# Designing a minibinder for a galactitol phosphotransferase subunit

The target is the galactitol-specific phosphotransferase enzyme IIB component, part of a bacterial sugar uptake system.

Target sequence: MKTYKILVSCGSGIATSTVIANRVKKLCEDNEIDVSIKQVKIVEVEKLAPDYDLIVSSTRVPNTVKTPSIFAISYLTGVNQEATDKEVVSKLKHIVEK

The binder is a helical protein of 82 residues.

Starting sequence: SEYREIARIMAKVAKRIKKETGGEEDIDEIIDDAIDTMSEYLTAKNDDDVDFDDDERKYFRKLLKKAINMSDEQVEKFIASR

The target's site includes a helical stretch from I14 to N22, a second around I73, L76 and T77, the strand residue F71, and nearby loops. All structures here are modeled, so read every effect on binding as a prediction rather than a measurement.

Each mutant is built on and compared with the template, the best design so far. Mutations always refer to the binder.

## Helix 1 and its neighbors

If E20W/T21F/E25V/Y41I were adopted, would it be worth keeping? No, predicted binding declines sharply. In the template, E20 lies against target V19 and hydrogen-bonds to target N22, T21 and E25 touch target A15, and Y41 meets target I73 and T77. The mutant has no reliable pose, so we cannot tell which change does the damage.

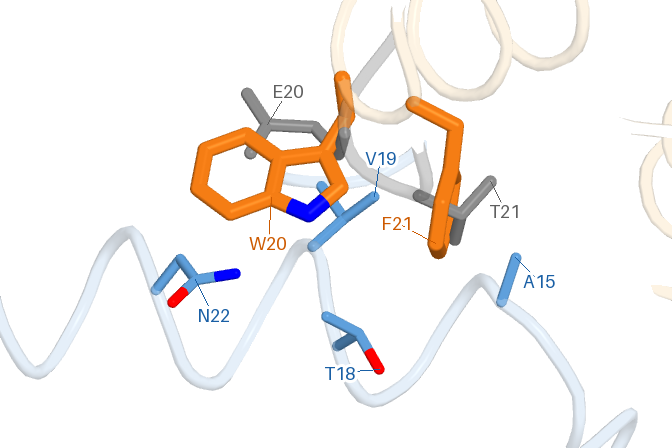
E20W and T21F near target A15, T18, V19 and N22, with old side chains gray, new ones orange and target residues blue. These views use one predicted model apiece and draw its polar contacts as dashes; the discussion ignores those that don't recur across predictions.

Weaker or stronger: the binder with A11V/K18Y/T43S/I79V? Neither, in the model. None of the original residues holds a steady contact, and among the replacements only S43 even grazes the target, at R60.

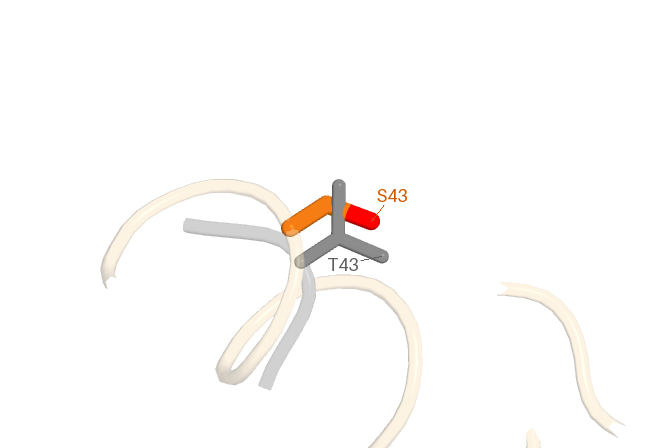
T43S, with no target residue close enough to be drawn.

Good or bad for binding: I9Y/K12H/E25W? Bad, by prediction. W25 adds target I14 to its contact with target A15, but Y9 loses the hold I9 had on target T77, and position 12 stays out of contact. Two hydrogen bonds also vanish, from R16 to the target L76 backbone and from E20 to target N22. The larger rings may shift helix 1.

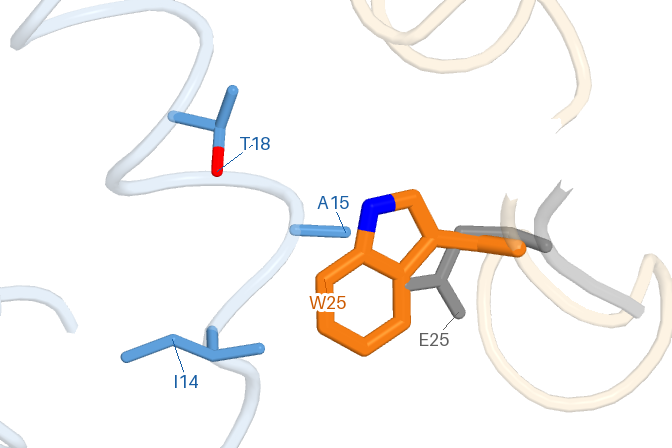
E25W beside target I14, A15 and T18.

Can you tell whether R16E/A44E binds more tightly or more loosely than the template? Far more loosely, the model says, and no dependable pose emerges. R16 had rested on target V19 and L76 while bonding to the L76 backbone, and A44 had touched target F71. Glutamate cannot donate a hydrogen bond to a backbone carbonyl as arginine can, which is one possible cause.

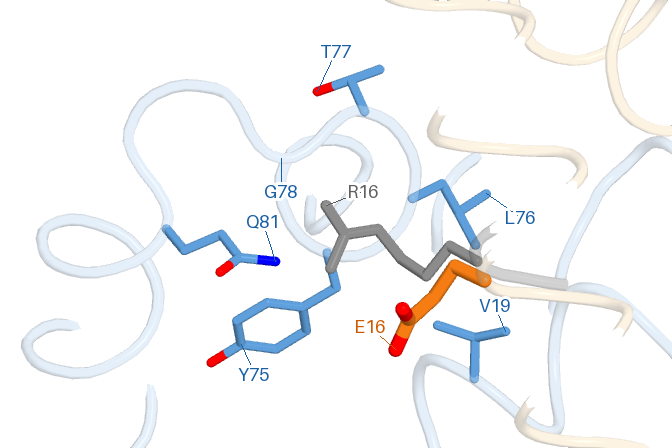
R16E near target V19, L76 and their neighbors.

## The two helices and the loop between them

How does V13T/E24L/E40I compare with the template? It is predicted to outperform it. T13 gives up valine's contact with target T77 but stays against target L76, now with a hydrogen bond to its backbone. Where E40 only brushed the target, I40 settles against target F71 and I73, a natural match of nonpolar groups. L24 makes no steady contact. The credit cannot be divided, and all three enter the template.

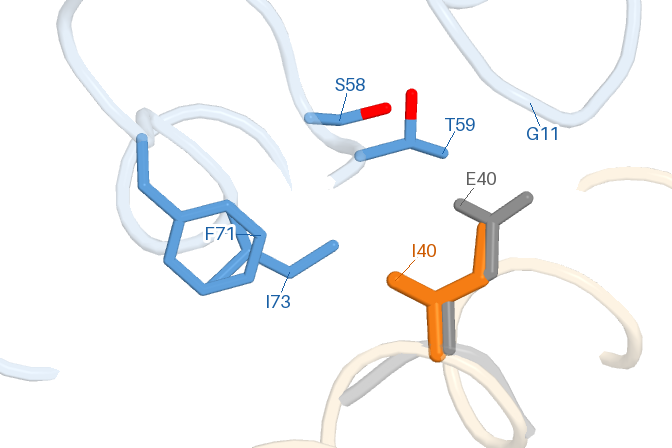
E40I among target G11, S58, T59, F71 and I73.

What happens to affinity when E20S/A44N is introduced? Predicted affinity falls steeply, and the pose becomes uncertain. Serine is probably too short to replace E20 against target V19 and N22, though asparagine also brings a polar group to target F71.

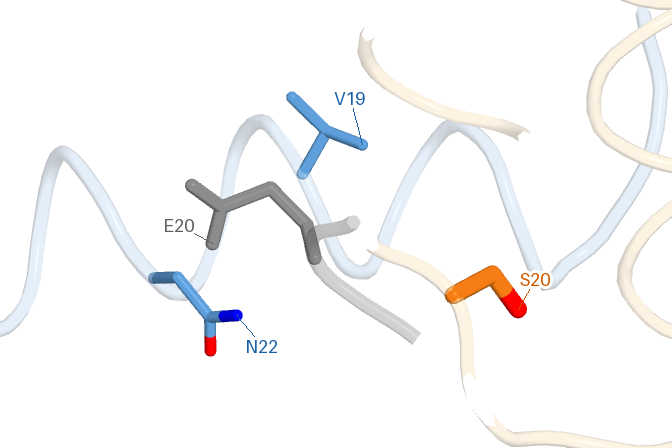
E20S, laid onto the template's pose, near target V19 and N22.

Would R16L/I17L/T21I/E25H be worth keeping? No, modeled binding declines. L16 touches target V19 and L76, but its side chain cannot make arginine's hydrogen bond. L17 and H25 keep the old contacts, and I21 adds target T18. Elsewhere I40 leaves target F71, while K12 bonds to target G78 and T37 to target S12, gains that apparently do not compensate.

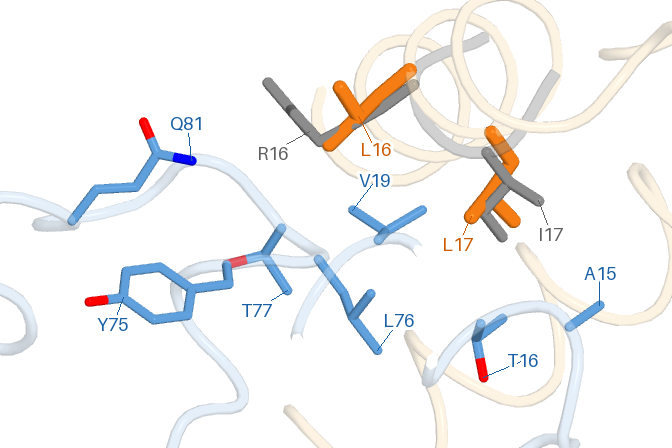
R16L and I17L near target A15, T16, V19 and L76.

Is the binder weaker or stronger with I6V/D33M/A44E/N69H? Neither, as computed. M33 adds target A15 to its contact with target T16, E44 still lies against target F71, and positions 6 and 69 stay clear. Since A44E is tolerated here, R16E becomes the likelier culprit in the R16E/A44E mutant.

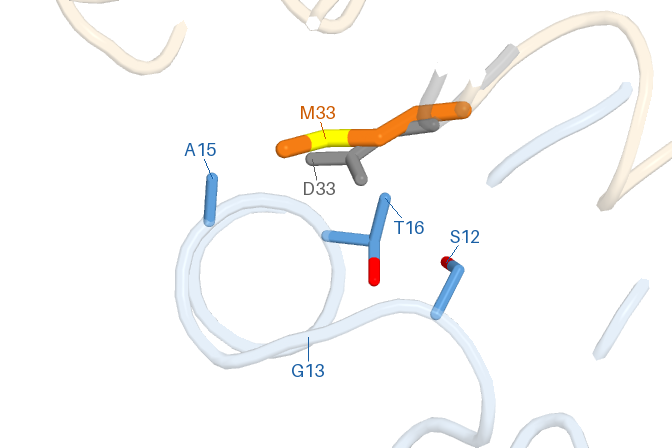
D33M beside target S12, G13, A15 and T16.

Is I9R/I17L/E20D good or bad for binding? Very bad, by prediction, with no trustworthy pose. The template's I9 touches target T77 and V79, and its I17 touches target T16 and V19. Arginine brings charge to the first patch, while aspartate shortens the reach of position 20 toward target N22. Either could matter.

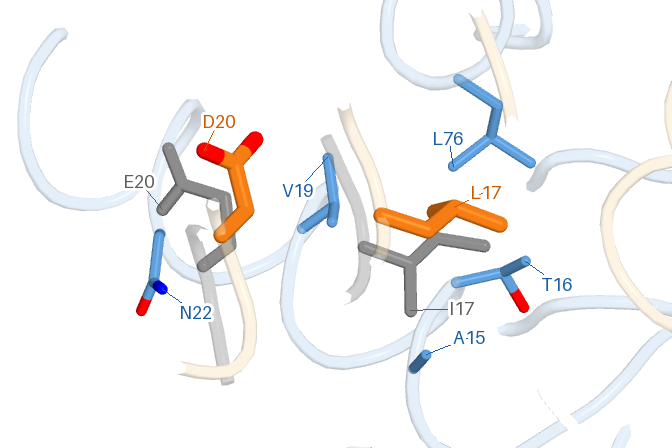
I17L and E20D near target A15, T16, V19, N22 and L76.

Does T21A/K58A bind more tightly or more loosely? More tightly, in the model. A21 touches target T18 as well as A15, and L24 now reaches target I14 and T18. Position 58 makes no steady contact either way. The smaller residue at 21 may let the loop settle closer. Both mutations join the template.

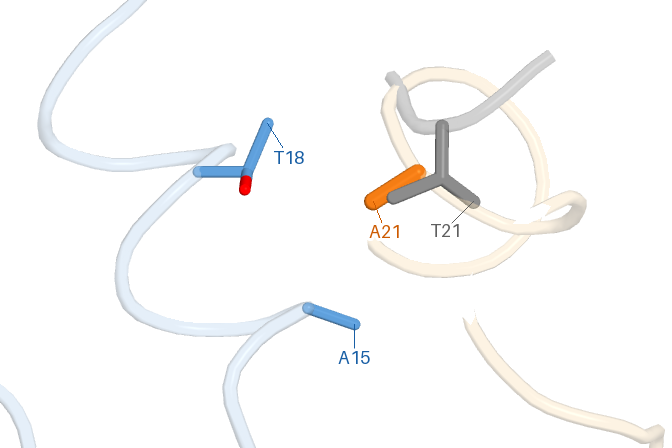
T21A beside target A15 and T18.

## Helix 2 and the rest of the binding face

How would you rate E25A/D33Q/I40E/N69F against the template? It probably matches it in predicted binding. A25 nearly lets go of target A15, E40 gives up the close fit against target F71 and I73, and F69 stays away. Q33, however, adds target S12 and a hydrogen bond to the target T16 backbone, so gains and losses may cancel.

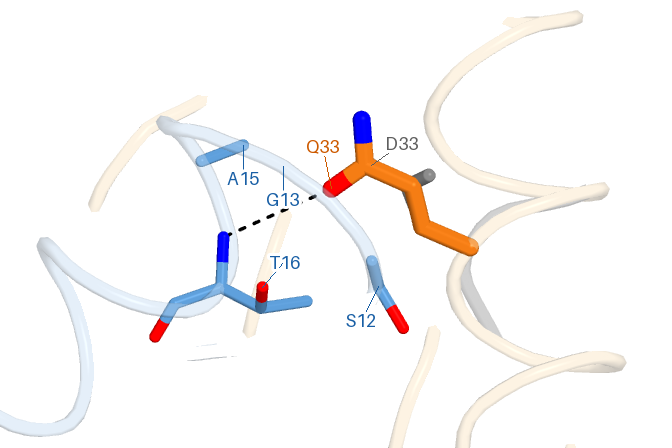
D33Q beside target S12, G13, A15 and T16.

What does L24V/D33N/D36E/T37S do to affinity? Computed affinity drops sharply. V24 loses target I14 and T18, and S37 only skims target I73 and L76, where threonine sat snugly. N33 keeps target T16, E36 makes no steady contact, and A21 comes off target A15 and T18. Trimming side chains plausibly loosens both nonpolar patches.

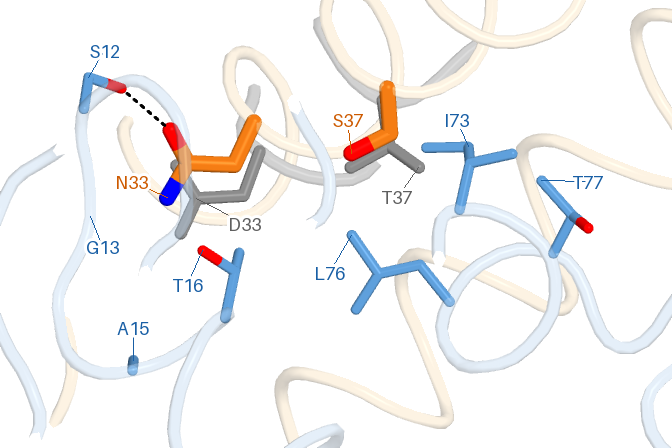
D33N and T37S near target S12, T16, I73 and L76.

Is I9T/R16F/E20K/I40L worth adopting? No, predicted binding is much poorer. T9 loses target T77 and V79, and L40 moves from target F71 and I73 to G11 and T59. K20 still touches target V19. F16 meets target L76 and G78, but both hydrogen bonds to the L76 backbone, from positions 13 and 16, are gone.

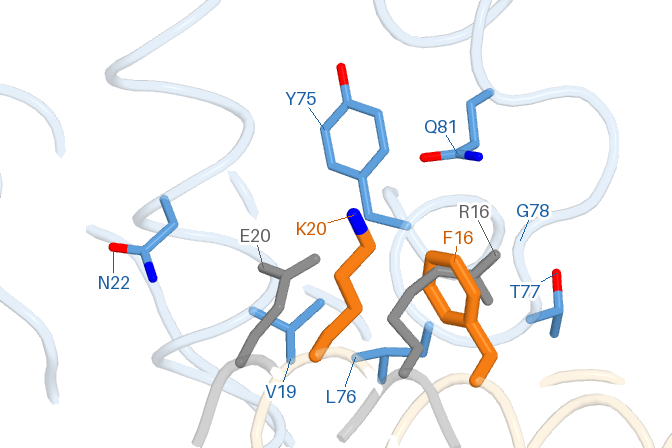
R16F and E20K near target V19, N22, L76 and G78.

Weaker or stronger with I17L/E20A/I40T/A44G? Much weaker, as modeled. A20 touches target T18 instead of V19, and G44, with no side chain, loses target F71. T40 keeps its partners and L17 adds target A15. The loop also rearranges: E25 bonds to the target A15 backbone, but A21 loses its contacts and L24 leaves target I14.

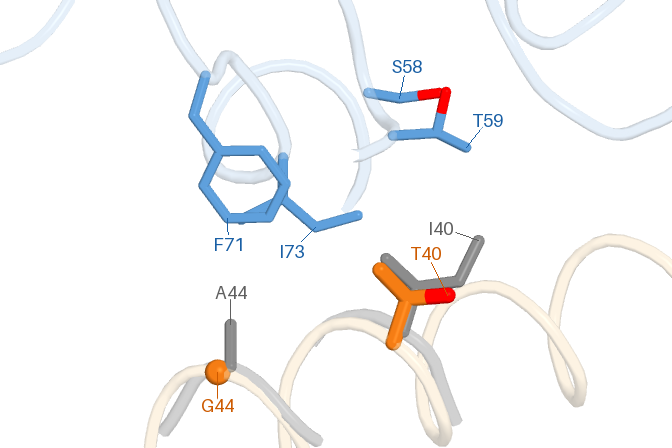
I40T and A44G near target S58, T59, F71 and I73.

Good or bad for binding: D26T/T37I/D51K/A80Q? Good, by prediction. I37 keeps target I73 and L76 and adds target T16, spanning both helical stretches. Swapping a hydroxyl for a larger nonpolar group suits that surface. The other three make no steady contact, so T37I is the likeliest contributor, though it is not tested alone. All four go into the template.

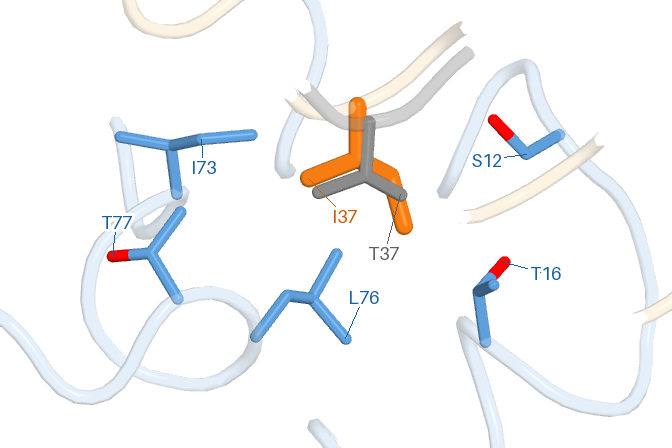
T37I among target S12, T16, I73, L76 and T77.

Would you expect R16F/D33H/I40M/A44V to bind more tightly or more loosely? The prediction is far more loosely. H33 gains hydrogen bonds to target S12 and V44 keeps target F71, but M40 merely brushes the surface. F16 covers target V19 and L76 without arginine's hydrogen bond, and the bonds from T13 to target L76 and from E20 to target N22 disappear too.

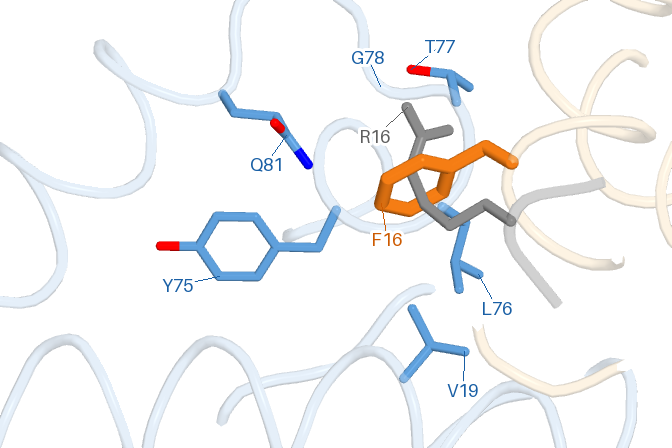
R16F near target V19, L76 and their neighbors.

## The whole interface

The best design carries V13T/T21A/E24L/D26T/T37I/E40I/D51K/K58A/A80Q. It is predicted to bind far better than the starting design, with a confidently modeled interface.

Final sequence: SEYREIARIMAKTAKRIKKEAGGLETIDEIIDDAIDIMSIYLTAKNDDDVKFDDDERAYFRKLLKKAINMSDEQVEKFIQSR

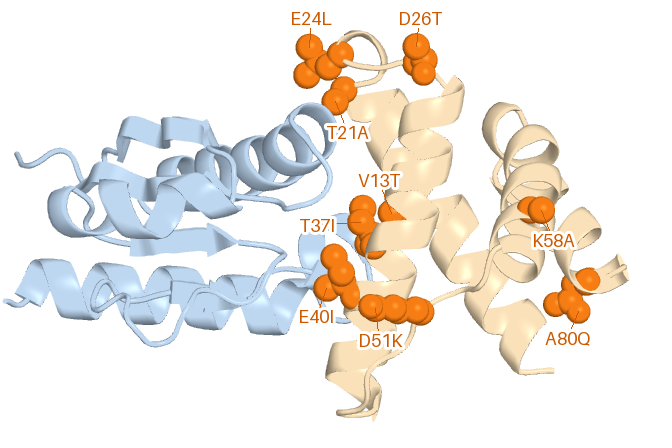
The final complex, with the target pale blue, the binder pale orange and side chains that differ from the start as orange spheres.

On helix 1, the predictions favor hydrogen-bond donors, T13 and R16, facing the target L76 backbone, and a long glutamate at 20 that crosses target V19 to N22. They favor I9 against target T77 and V79, and I17 against target T16. Every mutant that replaces I9, R16, I17 or E20 fares worse, though always with other changes present.

In the loop, the models prefer a small A21 and a nonpolar L24 over target I14, A15 and T18. On helix 2, they favor I37, I40 and Y41 around target I73, with A44 on target F71. Positions 33 and 44 tolerate some variety, and even I40 can be lost in a mutant that gains contacts elsewhere.

The predictions argue against shortening the side chains at 20, 24 and 37, and against trading the hydrogen bonds of helix 1 for extra bulk.